# Fitting a helical minibinder to a bacterial cupin domain

This site on a bacterial cupin domain-containing protein posed a mixed chemical problem. Leucine, isoleucine and proline side chains lay among charged residues and exposed backbone groups, so a binder had to cover a greasy surface without leaving polar atoms stranded. The binder was a helical minibinder of 69 residues.

Target sequence: MDTTAVPIIRADGEGERLWFAGGGVWTMKATSEETGGAFTLLEDRMARGKATPLHAHPNLDETMIVLEGEILVHADGTEHRIAERGVAVAPRGLPHAFMVVSESALILTLQTPGSGEAFYRDATEPATEETDPGRPPDWGRLKAAAERHPDVIEILGPPPFEAAREHAATAEAD

Starting binder sequence: MTQRELIREAKRLIAALKREVAREPSPATEEAVDWLEHSVAFLEAYPRSYYAPYFEAFIYESLDEYRRR

The predicted pose of the binder on its target:
Amino acid sequence: MDTTAVPIIRADGEGERLWFAGGGVWTMKATSEETGGAFTLLEDRMARGKATPLHAHPNLDETMIVLEGEILVHADGTEHRIAERGVAVAPRGLPHAFMVVSESALILTLQTPGSGEAFYRDATEPATEETDPGRPPDWGRLKAAAERHPDVIEILGPPPFEAAREHAATAEAD
Amino acid sequence: MTQRELIREAKRLIAALKREVAREPSPATEEAVDWLEHSVAFLEAYPRSYYAPYFEAFIYESLDEYRRR
Repeated sequence: MDTTAVPIIRADGEGERLWFAGGGVWTMKATSEETGGAFTLLEDRMARGKATPLHAHPNLDETMIVLEGEILVHADGTEHRIAERGVAVAPRGLPHAFMVVSESALILTLQTPGSGEAFYRDATEPATEETDPGRPPDWGRLKAAAERHPDVIEILGPPPFEAAREHAATAEAD
Repeated sequence: MTQRELIREAKRLIAALKREVAREPSPATEEAVDWLEHSVAFLEAYPRSYYAPYFEAFIYESLDEYRRR
């Protein structure tokens, strides 16, 4: 087994940029290949109103760390608001979702282990600095990718934030 | 309502919403149809899944909303 250790060092803005079918532009800070499967780390820059579907990861834990802005986290039927330096951990199997409620948000997402990378390679495409992070989700592509990777993700329903999304949209128009 | 009955009602709702979209396109209605189809497909494939209740709840909610129209 290859055990040669190589440090992973990336400055702000460095890393592979991907557009995700669930919405948003990711910057990969550490890939599963680079960590020997131990984890995947990505940075997700988002705009107000971005919301994930309700979903679960059967075989990995998902940690979200807020670097800028504020999100609502729906975890197993309970809604939580977290802002800068806030952390949410969705243990494997736990249904969860999040929505951006600030004008913009920047989060680090850590998946442990890094087994989810095959799914997101199916659910993303290359992005550039010109890619609009507000580009509408492609739910069909997301659901098709999830069907190919049932050990990684189960998509359970639409974003569970109707009232919060409506409020965020109204605030944006102000 | 049994799960089989719920799936049957969901399919009826899907058909009704598709007819509405055919007459007057609506991105919101199209999205609702997509989520209903996703839910039905899951329940037909995995009727006893730990996650089945989440799909059932979505269908119930959708039927409720349609009846209020």

All structures and binding effects here were computed, and would need confirming by experiment. Each candidate was made from the incumbent, the best design up to that point, and every substitution was in the binder.

## The contact face of helices 2 and 3

The first candidate carried D34→E in helix 2, where the aspartate had a backbone hydrogen bond to target K143. It was predicted to bind less strongly than the incumbent. No reliable bound structure emerged. The charge was unchanged, so the extra length may have been awkward, but the backbone contact did not explain the loss.

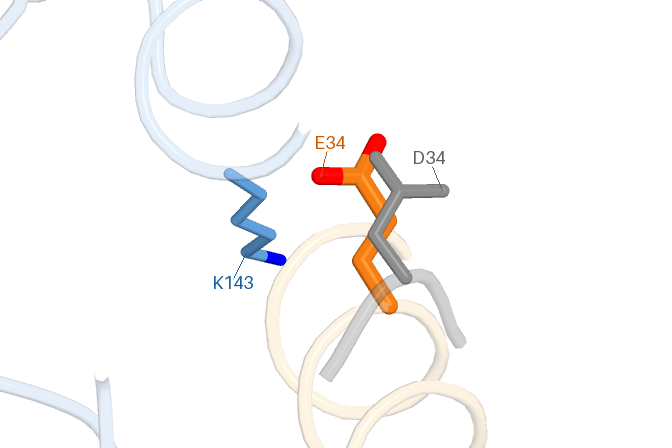
D34→E beside target K143, with the old side chain in gray, the new one in orange and the target in blue. Dashes in these pictures mark polar contacts in a single prediction; the description keeps to bonds found in a majority of the models.

F58→V replaced a helix 3 ring that rested against target P158. With it in place, the binder was expected to underperform the incumbent. Its placement on the target was uncertain. Aromatic rings stack well against proline, and valine was probably too short to do the same job.

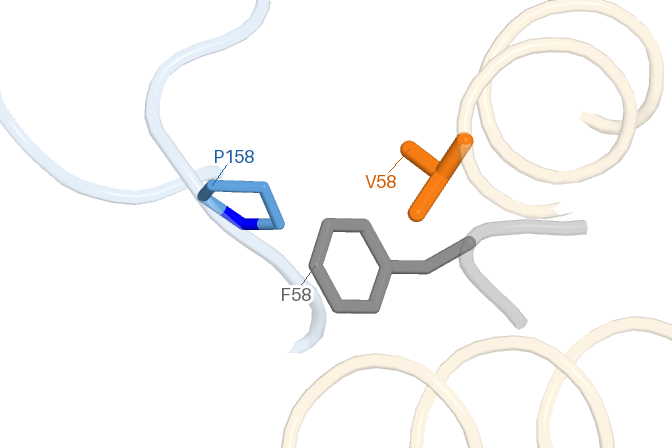
F58→V next to target P158.

Y51→V changed a helix 3 tyrosine that touched target A56, E154 and L156 and hydrogen-bonded to the backbone of target G93. The prediction was a poorer binder than the incumbent. There was no trustworthy pose to inspect, but valine lacks both the ring and the hydroxyl, and either could have mattered.

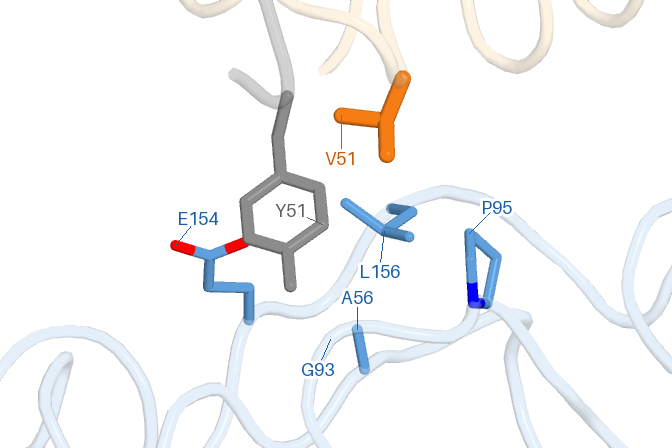
Y51→V among target A56, G93, P95, E154 and L156.

W35→V altered the helix 2 residue nestled among target P53, W139, K143, I155, G157 and P158. Against the incumbent, the computed outcome was negative for binding. The complex could not be modelled with confidence, though a small valine would presumably leave much of the indole's space empty.

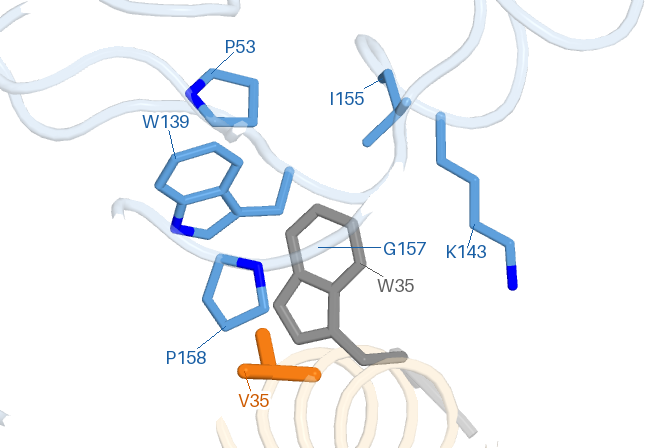
W35→V with target P53, W139, K143, I155, G157 and P158.

Y54→K exchanged a helix 3 tyrosine lying against target P95 and L156. Carrying it, the binder formed a weaker predicted interaction than the incumbent did. Its bound geometry remained unsettled, but a flexible, charged side chain was plausibly a poor cover for this nonpolar patch.

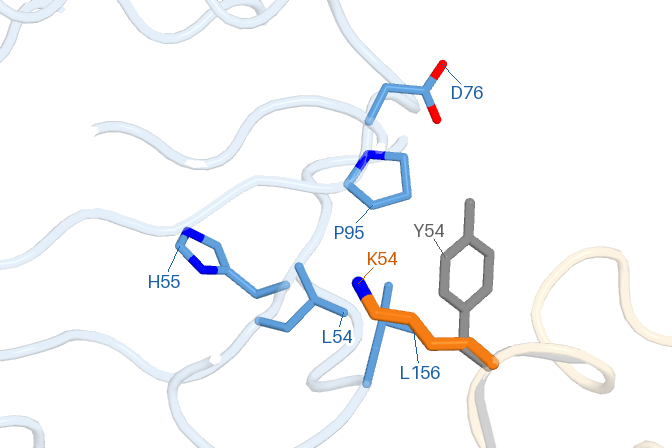
Y54→K laid onto the earlier design's pose, near target L54, D76, P95 and L156.

## Helix 1 and the loop before helix 3

A16→E put an acid on helix 1, at a position with no persistent target contact. The estimate showed essentially no change in affinity. That suited a position away from the interface, although no dependable pose confirmed it. The starting design remained the incumbent.

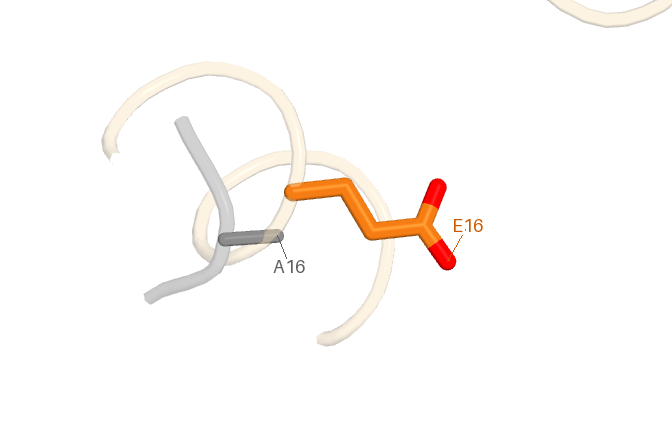
A16→E, with no target residue close enough to be drawn.

Y46→K changed a loop residue that also lacked a steady partner on the target. This candidate was predicted to bind far more strongly than the incumbent. The lysine formed a salt bridge with target E154, while binder Y54 shifted from target L156 to L54. Pairing with a nearby acid was the likely source of the gain, and K46 was carried forward.

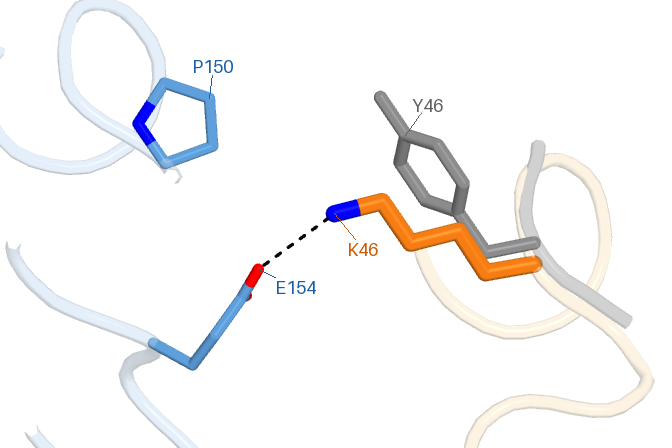
Y46→K near target P150 and E154.

## Helix 3 against the target's strands

A28→G + Y51→H + F58→N combined a helix 2 position lacking stable contacts with two helix 3 rings. Binder Y51 had reached target A56, G93, P95, E154 and L156, and F58 had covered target P158. With these in place, the binder underperformed the incumbent in the prediction. H51 hydrogen-bonded to target E154 and kept L156, but gave up A56, G93 and P95. N58 still met target P158, and G28 stayed out of contact. Elsewhere, binder D34 regained a backbone hydrogen bond to target K143, and binder E61 paired with target R165. Smaller, more polar side chains may have cost more than these bonds repaid, but no single substitution could be blamed.

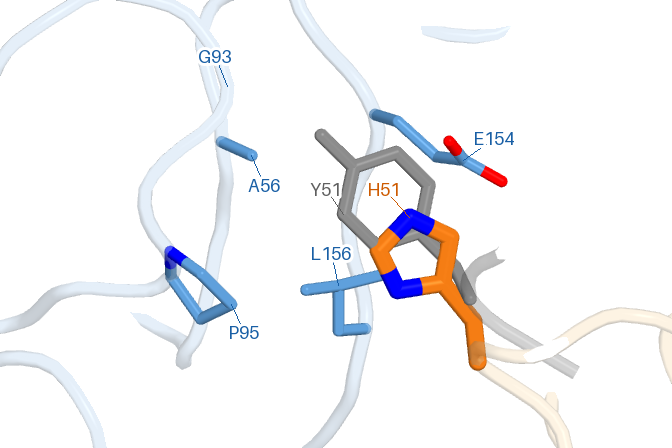
Y51→H among target A56, G93, P95, E154 and L156.

Y51→F removed only the hydroxyl from the tyrosine that bonded to the backbone of target G93. The modelled result was a poorer binder than the incumbent. The ring still met target A56, E154 and L156, but the G93 bond and P95 contact disappeared, and binder Y54 left target L54. This suggested that the hydroxyl both supplied a bond and helped seat the helix.

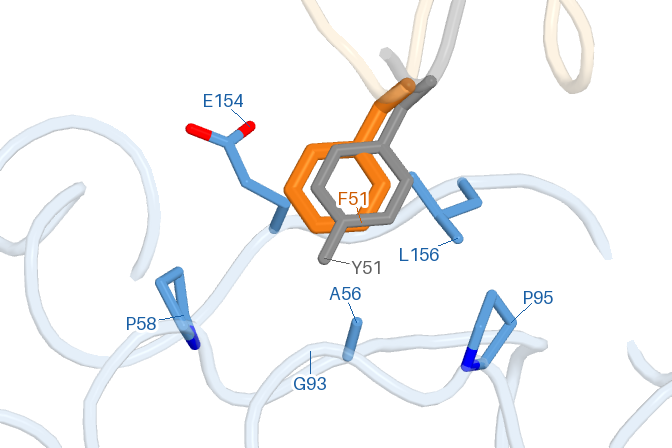
Y51→F with target A56, G93, P95, E154 and L156.

F55→V shortened a helix 3 side chain that leaned on target L156. Relative to the incumbent, the computed outcome was strongly positive for binding. Valine kept that contact, and helix 2 gained others: binder H38 with target I155, binder F42 with target L156, and the backbone hydrogen bond between binder D34 and target K143. The phenylalanine may have propped the surfaces apart, with valine letting them settle together. V55 joined K46 in the incumbent.

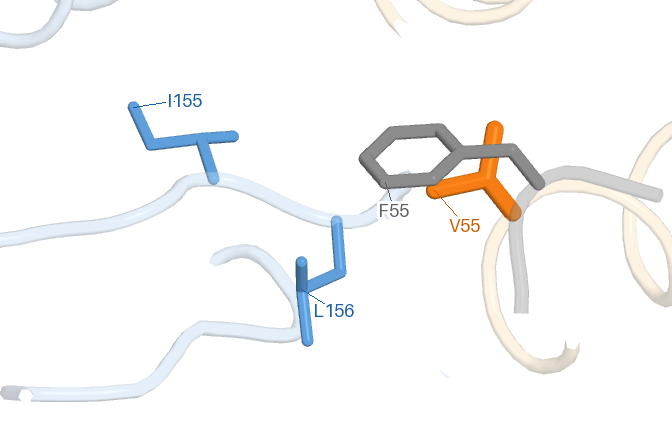
F55→V beside target I155 and L156.

## Helix 2 and its flanking loops

In S26→H + E31→F + H38→E, the loop serine had hydrogen-bonded to target E172, and E31 had bonded to and lain against target W139. H38 had touched target K143 and I155 and bonded to the latter's backbone. Carrying these substitutions, the binder formed a far weaker predicted interaction than the incumbent did. H26 had no lasting contact, and F31 met target W139 and P158 without a hydrogen bond. E38 kept target K143 but lost I155 and sat near the like-charged E147. Bonds from binder D34 to target K143 and from binder Y54 to target D76 also vanished. Lost hydrogen bonds and repulsion were plausible causes, though their shares could not be separated.

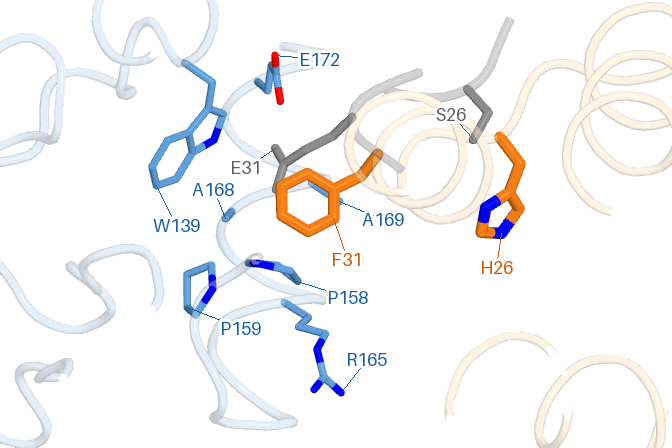
E31→F and S26→H with target W139, P158, R165 and E172.

D34→G + F42→W + Y50→R changed the residue with a backbone bond to target K143, a ring on target L156, and a loop tyrosine with no regular partner. The estimate was a gain in affinity. G34 preserved the backbone bond, W42 kept L156 and added a hydrogen bond to target E154, and R50 only grazed target G93. Binder P27 now met target E172 and binder Y51 pressed against G93, while binder Y54 lost its bond to target D76. An indole that both packs and donates a hydrogen bond was an attractive explanation, but it was never tested alone. All three substitutions were carried forward.

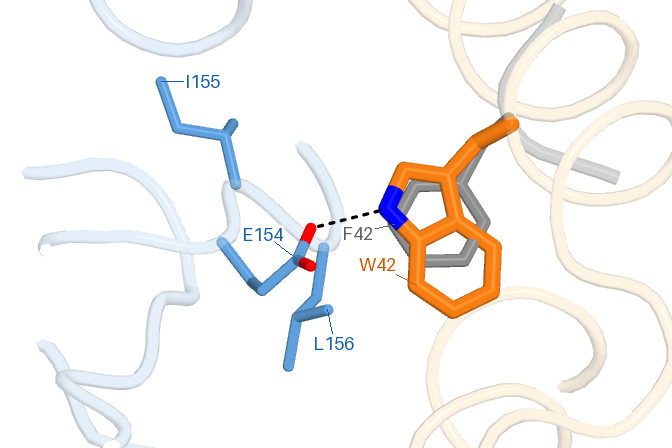
F42→W beside target E154, I155 and L156.

S26→D replaced the loop serine that hydrogen-bonded to target E172. The candidate was predicted to bind about as strongly as the incumbent and was not adopted. Aspartate made no sustained contact, unsurprisingly beside another acid, which implied that this peripheral bond contributed little.

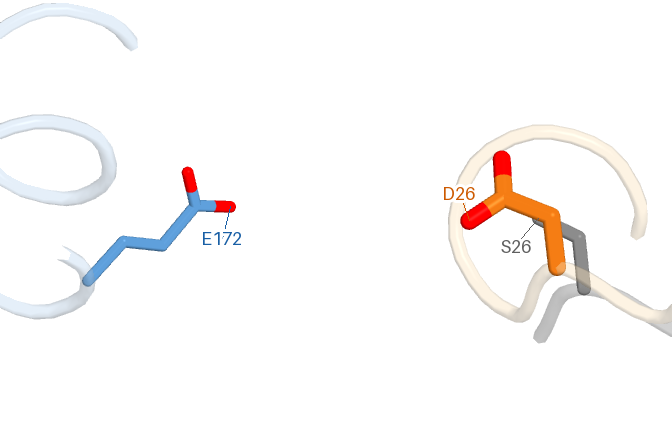
S26→D near target E172.

W35→M exchanged the tryptophan still surrounded by target P53, W139, K143, I155, G157 and P158. With methionine in place, the binder was expected to underperform the incumbent by a wide margin. No convincing pose was found. Together with the valine result, this suggested that hydrophobicity alone was insufficient and that the site favored a broad, rigid ring.

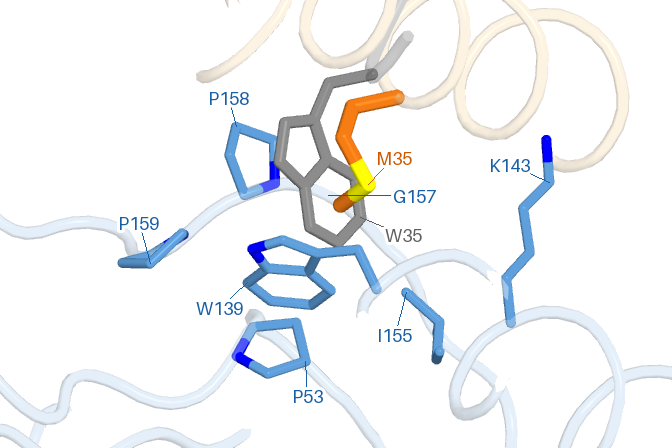
W35→M among target P53, W139, K143, I155, G157 and P158.

P27→R changed the start of helix 2, where proline rested on target E172. The prediction put it on par with the incumbent, so proline stayed. Arginine merely brushed E172 and formed no salt bridge, perhaps because a long side chain at the rim remained mobile and solvated.

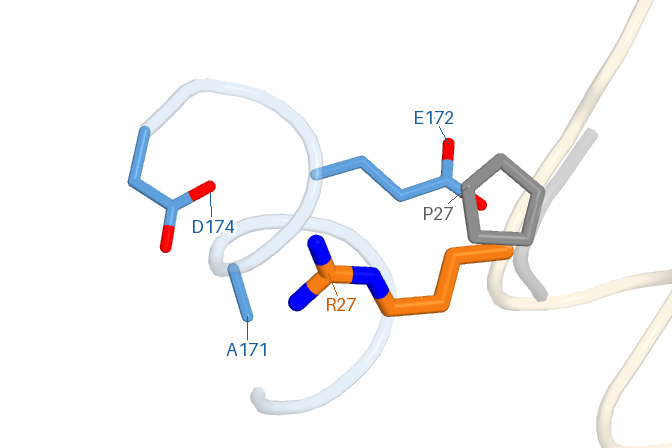
P27→R near target A171, E172 and D174.

W42→Y swapped the helix 2 ring that bonded to target E154 and covered target L156. Against the incumbent, the computed outcome was flat for binding. Tyrosine reproduced both interactions, suggesting that either aromatic hydrogen-bond donor could serve. The incumbent kept W42.

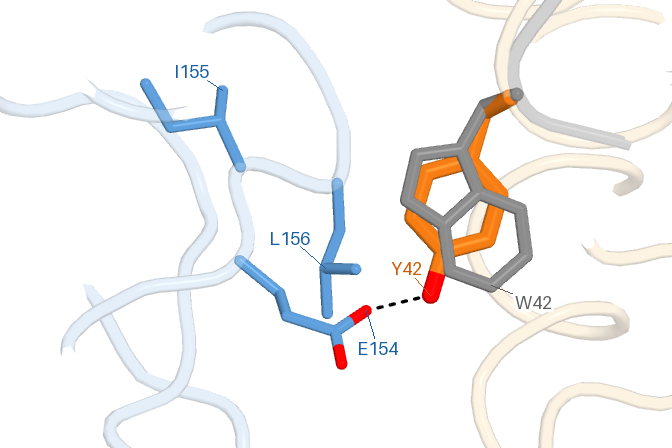
W42→Y beside target E154, I155 and L156.

## The target-facing side of helix 3

Y51→L + Y54→N + F58→I replaced three rings. Binder Y51 had spanned target A56, G93, P95, E154 and L156, Y54 had covered target L54 and P95, and F58 had met target P158. The resulting binder formed a weaker modelled interaction than the incumbent did. L51 retained only target P95 and L156, N54 skimmed target D76 and P95, and I58 moved to target L54, L156 and G157. Binder S39 and R50 gained hydrogen bonds to the backbones of target L156 and G93, respectively. These apparently did not make up for the lost rings and hydroxyl, consistent with the earlier single substitutions.

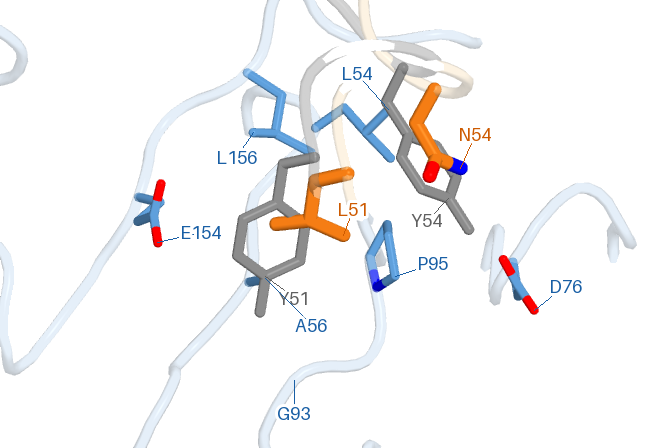
Y51→L and Y54→N with target L54, A56, D76, G93, P95, E154 and L156.

S26→T + Y51→Q + V55→R altered the serine bonded to target E172, the tyrosine bonded to target G93 and the valine against target L156. The estimate was a large loss in affinity, and the binder could not be placed reliably. Losing the Y51 ring and forcing a bulky charge against leucine were both plausible causes, but neither was isolated here.

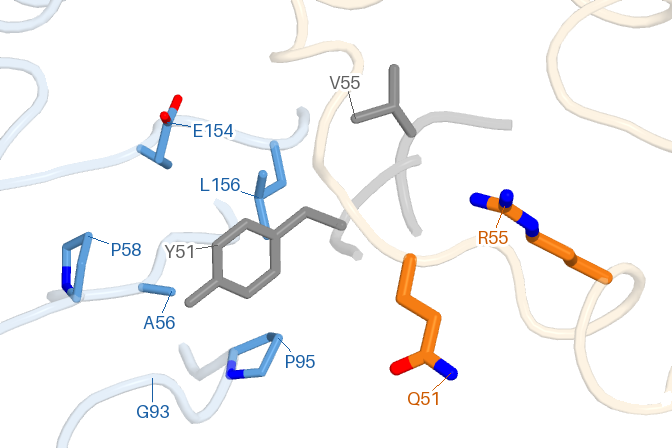
Y51→Q and V55→R laid onto the earlier design's pose, near target A56, G93, P95, E154 and L156.

## The whole interface

The best design carried D34→G + F42→W + Y46→K + Y50→R + F55→V. It was predicted to bind far better than the start, and its interface was modelled with confidence.

Final binder sequence: MTQRELIREAKRLIAALKREVAREPSPATEEAVGWLEHSVAWLEAKPRSRYAPYVEAFIYESLDEYRRR

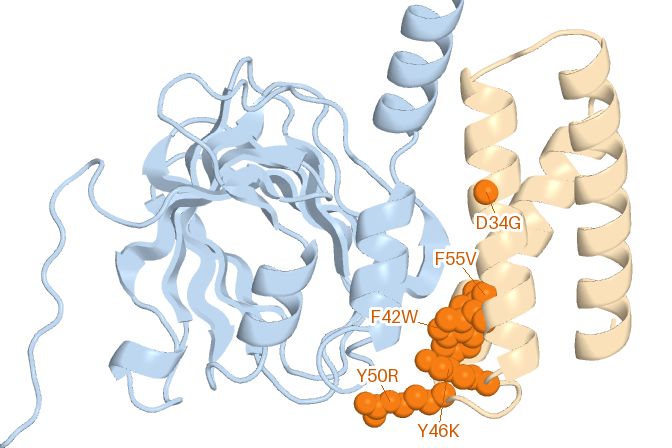
The final complex, with the target in pale blue, the binder in pale orange and side chains that differ from the start as orange spheres.

The predictions favored an aromatic framework on the binder: tryptophan at 35 among target P53, W139 and P158, tyrosine at 51 with its hydroxyl reaching target G93, and rings at 54 and 58 over target P95 and P158. Position 55, against target L156, did better with a small hydrophobic side chain. Target E154 was well served by lysine at binder position 46, alongside tryptophan or tyrosine at 42. Keeping the hydrogen bonds of binder E31 and H38 and using glycine at 34 were supported only by combined substitutions, while positions 16, 26 and 27 tolerated the single changes tried.

The predictions argued against shrinking the framework rings, removing the hydroxyl at 51, lengthening the acid at 34 or putting lysine at 54. Less certainly, they also disfavored a bulky charge at 55 and an acid at 38 beside target E147.